Target: a cytoplasmic protein from the Bacillus cereus group.

Target sequence: MNAKKSFYRTMLEEKKLMHKTFMVKCDGVTHIFNVERMVALIEEAPEEEQVKVKEVFSYLDFRNGDLMHYLHFLAECYVMMNYQTA

Starting antibody Fv, numbered sequentially along each chain: VH: QVQLQQSGPRLVRPSQTLSLTCAISGDPIEIHGYFWSWIRQSPSRGLEWLGRTPLFFSTFNDYAVSVKSRITVNPDTSRNQFTLQLNSVTPEDTALYYCARESRTVTGPLRYYFDYWGQGTLVTVSS VL: QSALTQPASVSGSPGQSITISCTGTSSLNIEDASVNWYQQHPDKAPKVLLYETSKRASGVSSRFSGSKSGNTASLTISGLQAEDQADYHCSSYTSSRRPVFGGGTKLTVL

Folding the sequences together gives this model.
């Protein structure tokens, strides 16, 4: 189900959120993400998972704060899977 | 009001797969920002976290080192539930199993706690 | 051994205050971490009492309070009542964000 690329990018550019940053600390290391980096990671995910993320984004369209919290949560998950030591 | 309802067999033979289901009522499982976790409890080990899924992206599932080679946690959004699968069980896997929602605080990053728990399922592993 | 140390049991009389400790070990320092507390009555699932060290969950009596000093968190129950007799578990997270539970404390109300 490949609806289209850049849905997330288009929405977040319109909301002027692409350059916002957040930090995730794991095992003493601080990782800094911006919204654009998270969008790129979502765009590389399997198509079926992207459909589910698109549903969440559509639900949160009118709630900028909740959308930023969701992106922060995804960044936390990414760090936990790629940078944790054990 | 959110409720977690567990189901699954209570007796499993050694070397088989333990499978449990946790059904959620009151909220869609898709609601962002939660982990959906399995925790077990035994007299010898107390409460022991086993694993969790953030629902989306399946590569983000996280598992305790002690069971990582044998465990899978799977969401099923169409049935508003998630499952535990623990392969190759031994009597040491006998325990009371809970599912739980792992919530994150809105006002502060990276602070999690288990705000809703299932009723528990006592699983006995024996011949 | 649990990465968080709790006394195995604590007792008190109705109306008294008691404190249950939760101390980090060499494998887990909680000085800069949040600590959660769960209450578990016999044959029941745990339920959250406190999160973020001192914040009470919805519906939890103000008789329950939490604090942390250095590597030790404390749950204090004031005005002890018979229904407070239960097991109490502390929990925190490793630096890699995996949950860890203390060994639990059985509270007896005499």

All structures and binding effects described here are model predictions, not experimental measurements.

## Variant 1: light-chain 97 and 98

The binder with light-chain R97→Q/R98→Y is predicted to underperform the starting design, which remains the current lead. Light-chain R97 forms a salt bridge with target E76 and contacts target K25 and M80, while light-chain R98 hydrogen-bonds to target Q84. The variant cannot be placed reliably, but losing these arginine interactions is a plausible cost.

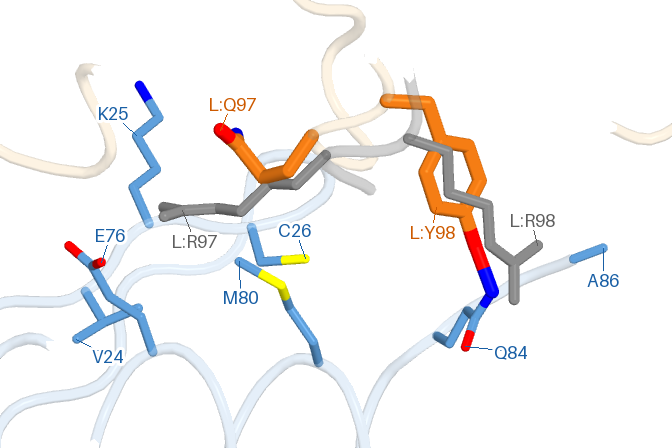
Light-chain R97→Q/R98→Y, with old side chains in gray, new ones in orange and target residues, including K25, E76, M80 and Q84, in blue. Each close-up shows one of several predicted models, with close polar atoms joined by dashes; the discussion ignores those that don't recur across predictions.

## Variant 2: heavy-chain 52 and 112

If heavy-chain R52→V/Y112→H is introduced, binding is expected to suffer. Heavy-chain R52 only grazes target M80, whereas Y112 lies against target F73 and hydrogen-bonds to target E76. The shorter histidine may miss that bond, though no dependable pose is available to check.

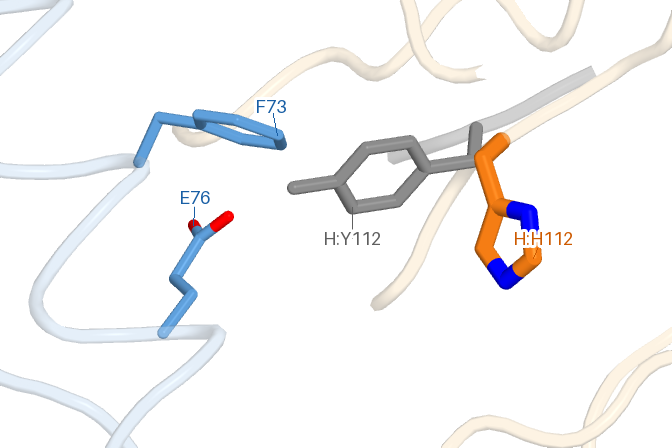
Heavy-chain Y112→H, overlaid on the earlier pose, with target F73 and E76.

## Variant 3: heavy-chain 110 and 112

Heavy-chain L110→Y/Y112→W seems to leave predicted affinity about intact. Tryptophan, also an aromatic hydrogen-bond donor, preserves the contacts with target F73 and E76. The new tyrosine reaches target H69 and H72, but without net benefit, and neither substitution is kept.

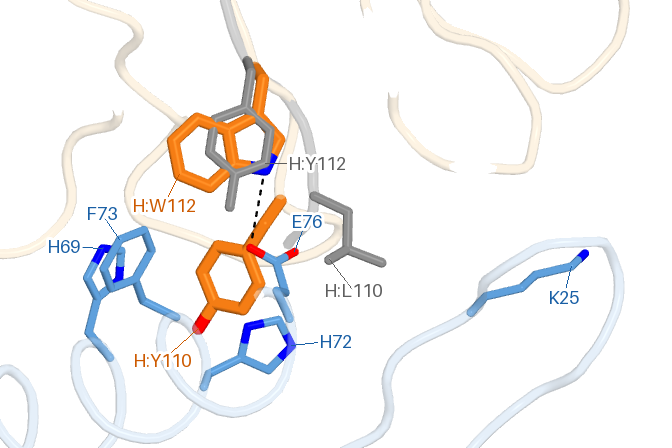
Heavy-chain L110→Y/Y112→W with target H69, H72, F73 and E76.

## Variant 4: heavy-chain 57 and 112

The heavy-chain F57→L/Y112→W variant is modelled to engage the target less strongly than the current lead. Heavy-chain F57 covers a largely hydrophobic patch of target I42, A45, E49, V53 and L74. Leucine offers less surface, but without a trustworthy pose neither substitution can be singled out.

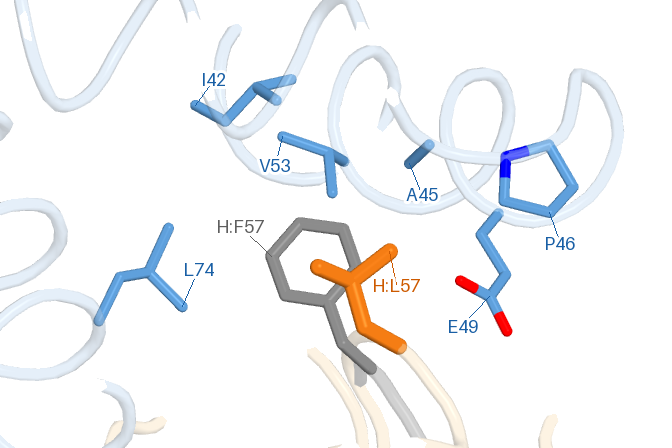
Heavy-chain F57→L with target I42, A45, E49, V53 and L74.

## Variant 5: light-chain 93 and 95

With light-chain Y93→L/S95→K, the complex is predicted to form more readily, and this variant becomes the current lead. Light-chain 93 makes no lasting target contact either way. The lysine trades serine's hydrogen bonds to target D27 for packing against target A86, while heavy-chain L110 gains target V24 and C26. The benefit may therefore be indirect.

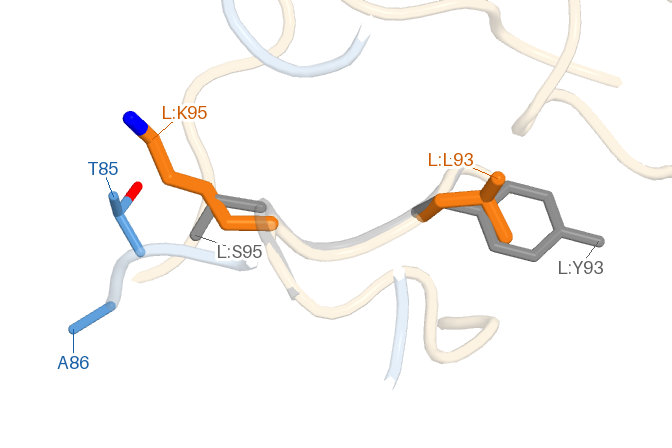
Light-chain Y93→L/S95→K with target T85 and A86, the old binder overlaid on the new pose.

## Variant 6: heavy-chain 104 and 112

The binder with heavy-chain R104→F/Y112→R falls far short of the current lead in computed binding. Both original residues hold target E76, the arginine by a salt bridge and the tyrosine by a hydrogen bond. Replacing both together may leave that carboxylate poorly paired, but the new pose is too uncertain to tell.

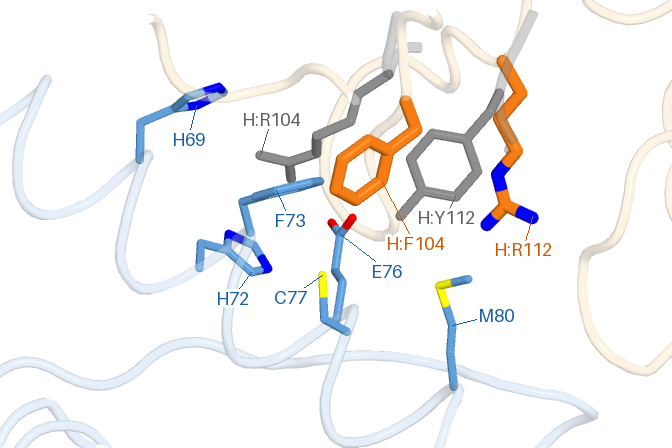
Heavy-chain R104→F/Y112→R, overlaid on the earlier pose, with target H69, E76 and M80.

## Variant 7: heavy-chain 57 and 110

If heavy-chain F57→L/L110→M is introduced, binding is predicted to improve, and both substitutions are carried forward. The flexible methionine keeps its predecessor's contacts with target V24, C26, E76 and M80 and adds V79. Heavy-chain D62 and T77 gain hydrogen bonds to target Q84 and K52, respectively. Together these gains may outweigh the loss of target I42 and V53 at heavy-chain 57.

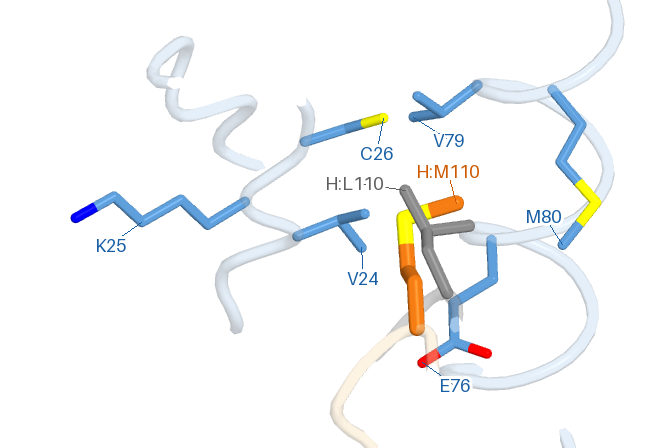
Heavy-chain L110→M with target V24, C26, V79 and M80.

## Variant 8: heavy-chain 56, 104 and 110

The heavy-chain F56→T/R104→F/M110→S variant is expected to engage the target far less strongly than the current lead. The pose shifts, with threonine meeting target V53 and Y70 instead of K52. Heavy-chain F104 rests against target E76 but cannot form a salt bridge. Serine exchanges methionine's broad hydrophobic packing for a hydrogen bond to target E76, a likely cost, though not an isolated one.

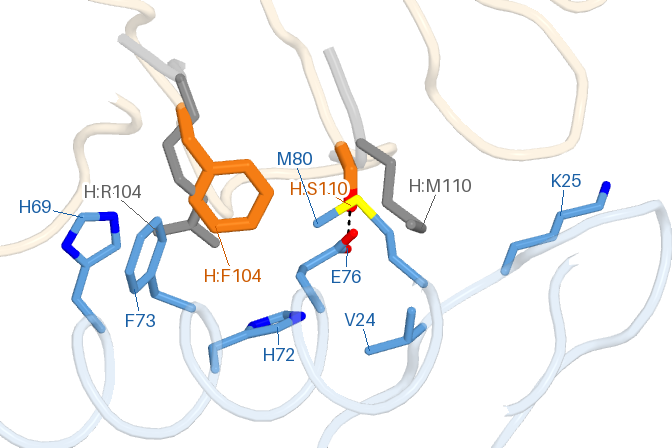
Heavy-chain R104→F/M110→S with target V24, H69, F73, E76 and M80.

## Variant 9: heavy-chain 110, light-chain 57 and 95

With heavy-chain M110→G and light-chain A57→P/K95→S, the complex is predicted to form much less readily. Light-chain S95 recovers its hydrogen bonds to target D27, and light-chain 57 stays out of steady contact. Glycine offers target E76 only a backbone hydrogen bond, so the missing methionine packing is again a plausible cause.

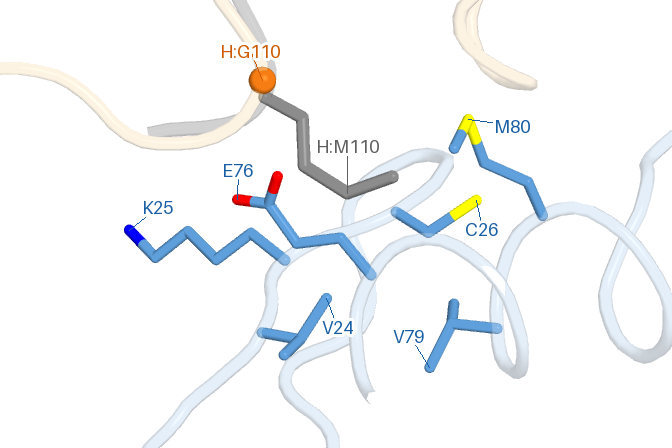
Heavy-chain M110→G with target V24, C26, E76, V79 and M80.

## Variant 10: heavy-chain 32, 33 and 104

The binder with heavy-chain H32→Y/G33→L/R104→F is predicted to outbind the current lead and replaces it. In a shifted pose, leucine takes over target L60 and Y70 from the old histidine, and tyrosine settles on target K52 and V56. Heavy-chain D27 gains target Y59, and heavy-chain I29 gains target E55 and V56.

Phenylalanine spreads across target H69, H72, F73 and E76. The salt bridge from heavy-chain 104 is thus dispensable here, perhaps because wider packing compensates.

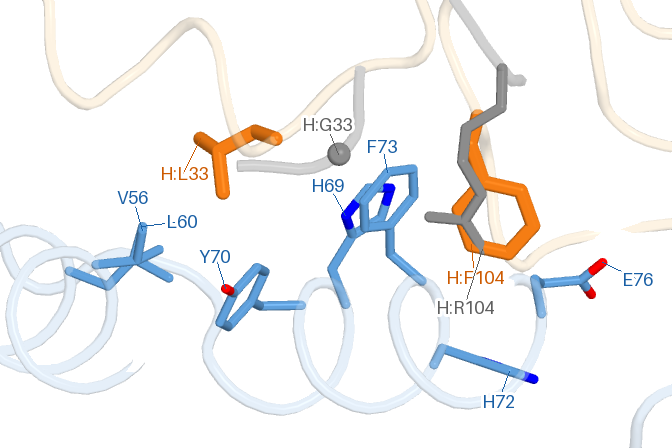
Heavy-chain G33→L/R104→F with target L60, H69, Y70, H72, F73 and E76.

## Variant 11: heavy-chain 33 and 56

If heavy-chain L33→H/F56→G is introduced, modelled binding is severely impaired. The more polar histidine leaves target L60 and Y70 for D66 and H69, while glycine loses nearly all of the ring's packing against target L74 and C77. The pose moves and neighbouring CDR-H1 contacts disappear, suggesting that one or both hydrophobic side chains help seat the binder.

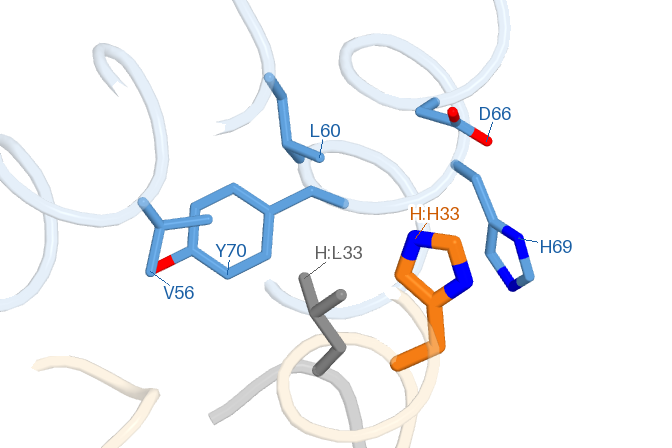
Heavy-chain L33→H with target L60, D66, H69 and Y70.

## Variant 12: heavy-chain 34 and 35

Heavy-chain Y34→I/F35→W seems to diminish predicted affinity sharply. Direct contacts do not explain this: heavy-chain 34 still skims target F73, and tryptophan retains target F73, C77 and M80. Heavy-chain I29 does slip from target E55 and V56 to L60, so the altered bulk may disturb the loop.

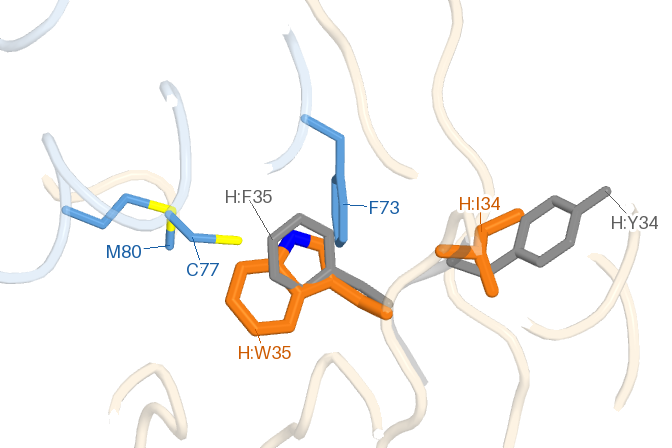
Heavy-chain Y34→I/F35→W with target F73, C77 and M80.

## Variant 13: light-chain 28 and 32

The light-chain L28→F/D32→G variant is computed to engage the target more strongly and becomes the current lead. Neither position has a persistent target contact before or after, leaving the cause unclear. Among scattered gains and losses elsewhere, heavy-chain L57 reaches target C77 and heavy-chain S58 regains a backbone hydrogen bond to target E49.

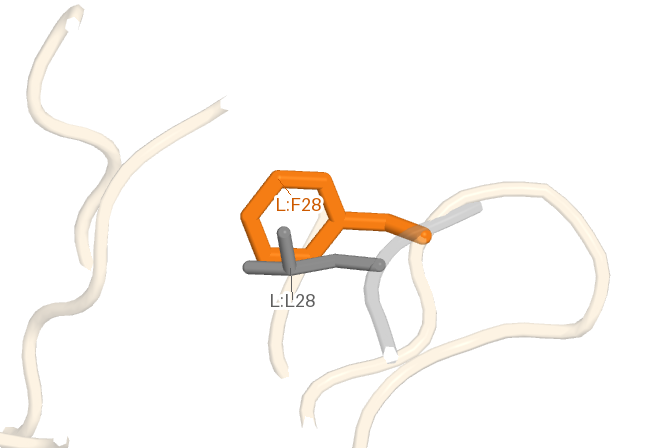
Light-chain L28→F, with no target residue near enough to draw.

## Variant 14: heavy-chain 32 and 33

With heavy-chain Y32→F/L33→I, the complex is expected to form far less readily. Without its hydroxyl, the ring keeps target V56 but loses K52. The beta-branched isoleucine keeps target Y70 but swaps L60 for H69. Exact shape appears to matter here beyond hydrophobicity alone.

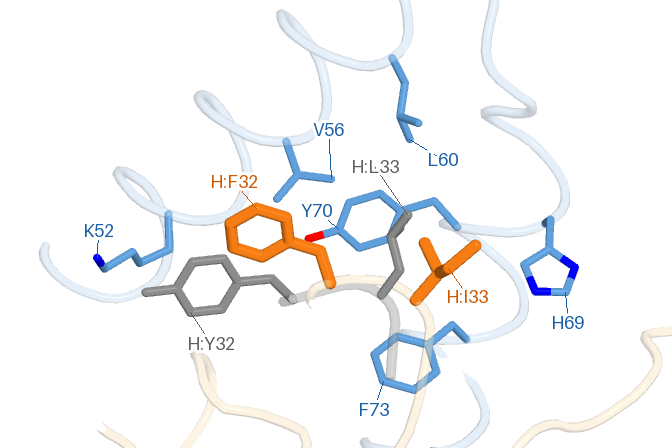
Heavy-chain Y32→F/L33→I with target K52, V56, L60, H69 and Y70.

## Variant 15: heavy-chain 27 and 32

The binder with heavy-chain D27→F/Y32→Q is predicted to underperform the current lead by a wide margin. Phenylalanine only brushes target Y59, and glutamine fails to reproduce tyrosine's packing against target K52 and V56. Heavy-chain I29 loses its hold, and heavy-chain E30 approaches target E55, probably adding charge repulsion.

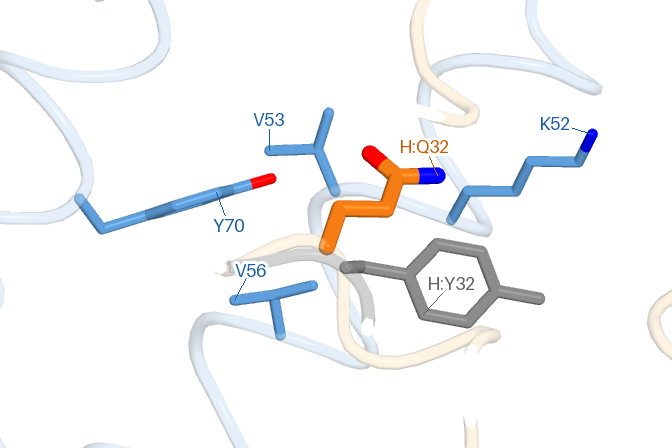
Heavy-chain Y32→Q with target K52, V56 and Y70.

## Resulting design and lessons

Variant 13 is the best overall, with far better predicted binding than the start. It carries heavy-chain H32→Y/G33→L/F57→L/R104→F/L110→M and light-chain L28→F/D32→G/Y93→L/S95→K.

Final sequence: VH: QVQLQQSGPRLVRPSQTLSLTCAISGDPIEIYLYFWSWIRQSPSRGLEWLGRTPLFLSTFNDYAVSVKSRITVNPDTSRNQFTLQLNSVTPEDTALYYCARESFTVTGPMRYYFDYWGQGTLVTVSS VL: QSALTQPASVSGSPGQSITISCTGTSSFNIEGASVNWYQQHPDKAPKVLLYETSKRASGVSSRFSGSKSGNTASLTISGLQAEDQADYHCSSLTKSRRPVFGGGTKLTVL

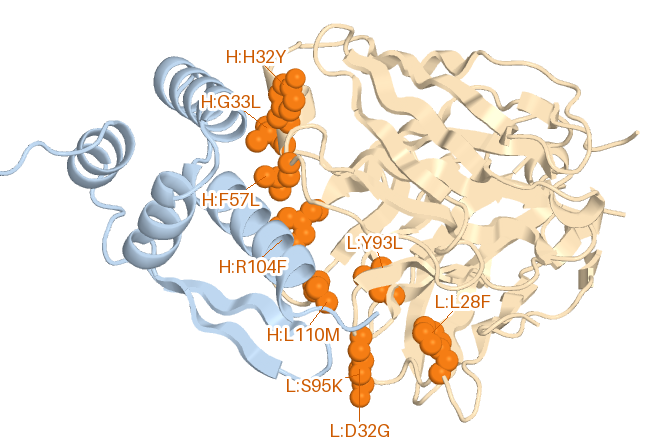
The final complex, with the target pale blue, the binder pale orange and substituted side chains as orange spheres.

The predictions favor closely fitted aromatic and aliphatic side chains along the target's helices. Heavy-chain Y32 covers target K52 and V56, heavy-chain L33 covers target L60 and Y70, and heavy-chain F35, F56 and F104 cover the surface around target F73, L74 and C77. Methionine fares better at heavy-chain 110 than serine or glycine, though those were tried only in combinations and it is not among the final design's steady contacts.

The favored designs also keep polar partners: heavy-chain Y112 and light-chain R97 for target E76, heavy-chain S58 for target E49, and light-chain R98 for target Q84. Heavy-chain 112 appears to want an aromatic hydrogen-bond donor.

Although no substitution was tried alone, the predictions argue against shrinking heavy-chain 56, replacing the CDR-L3 arginines, or making even conservative changes to heavy-chain 32–35 once that loop fits.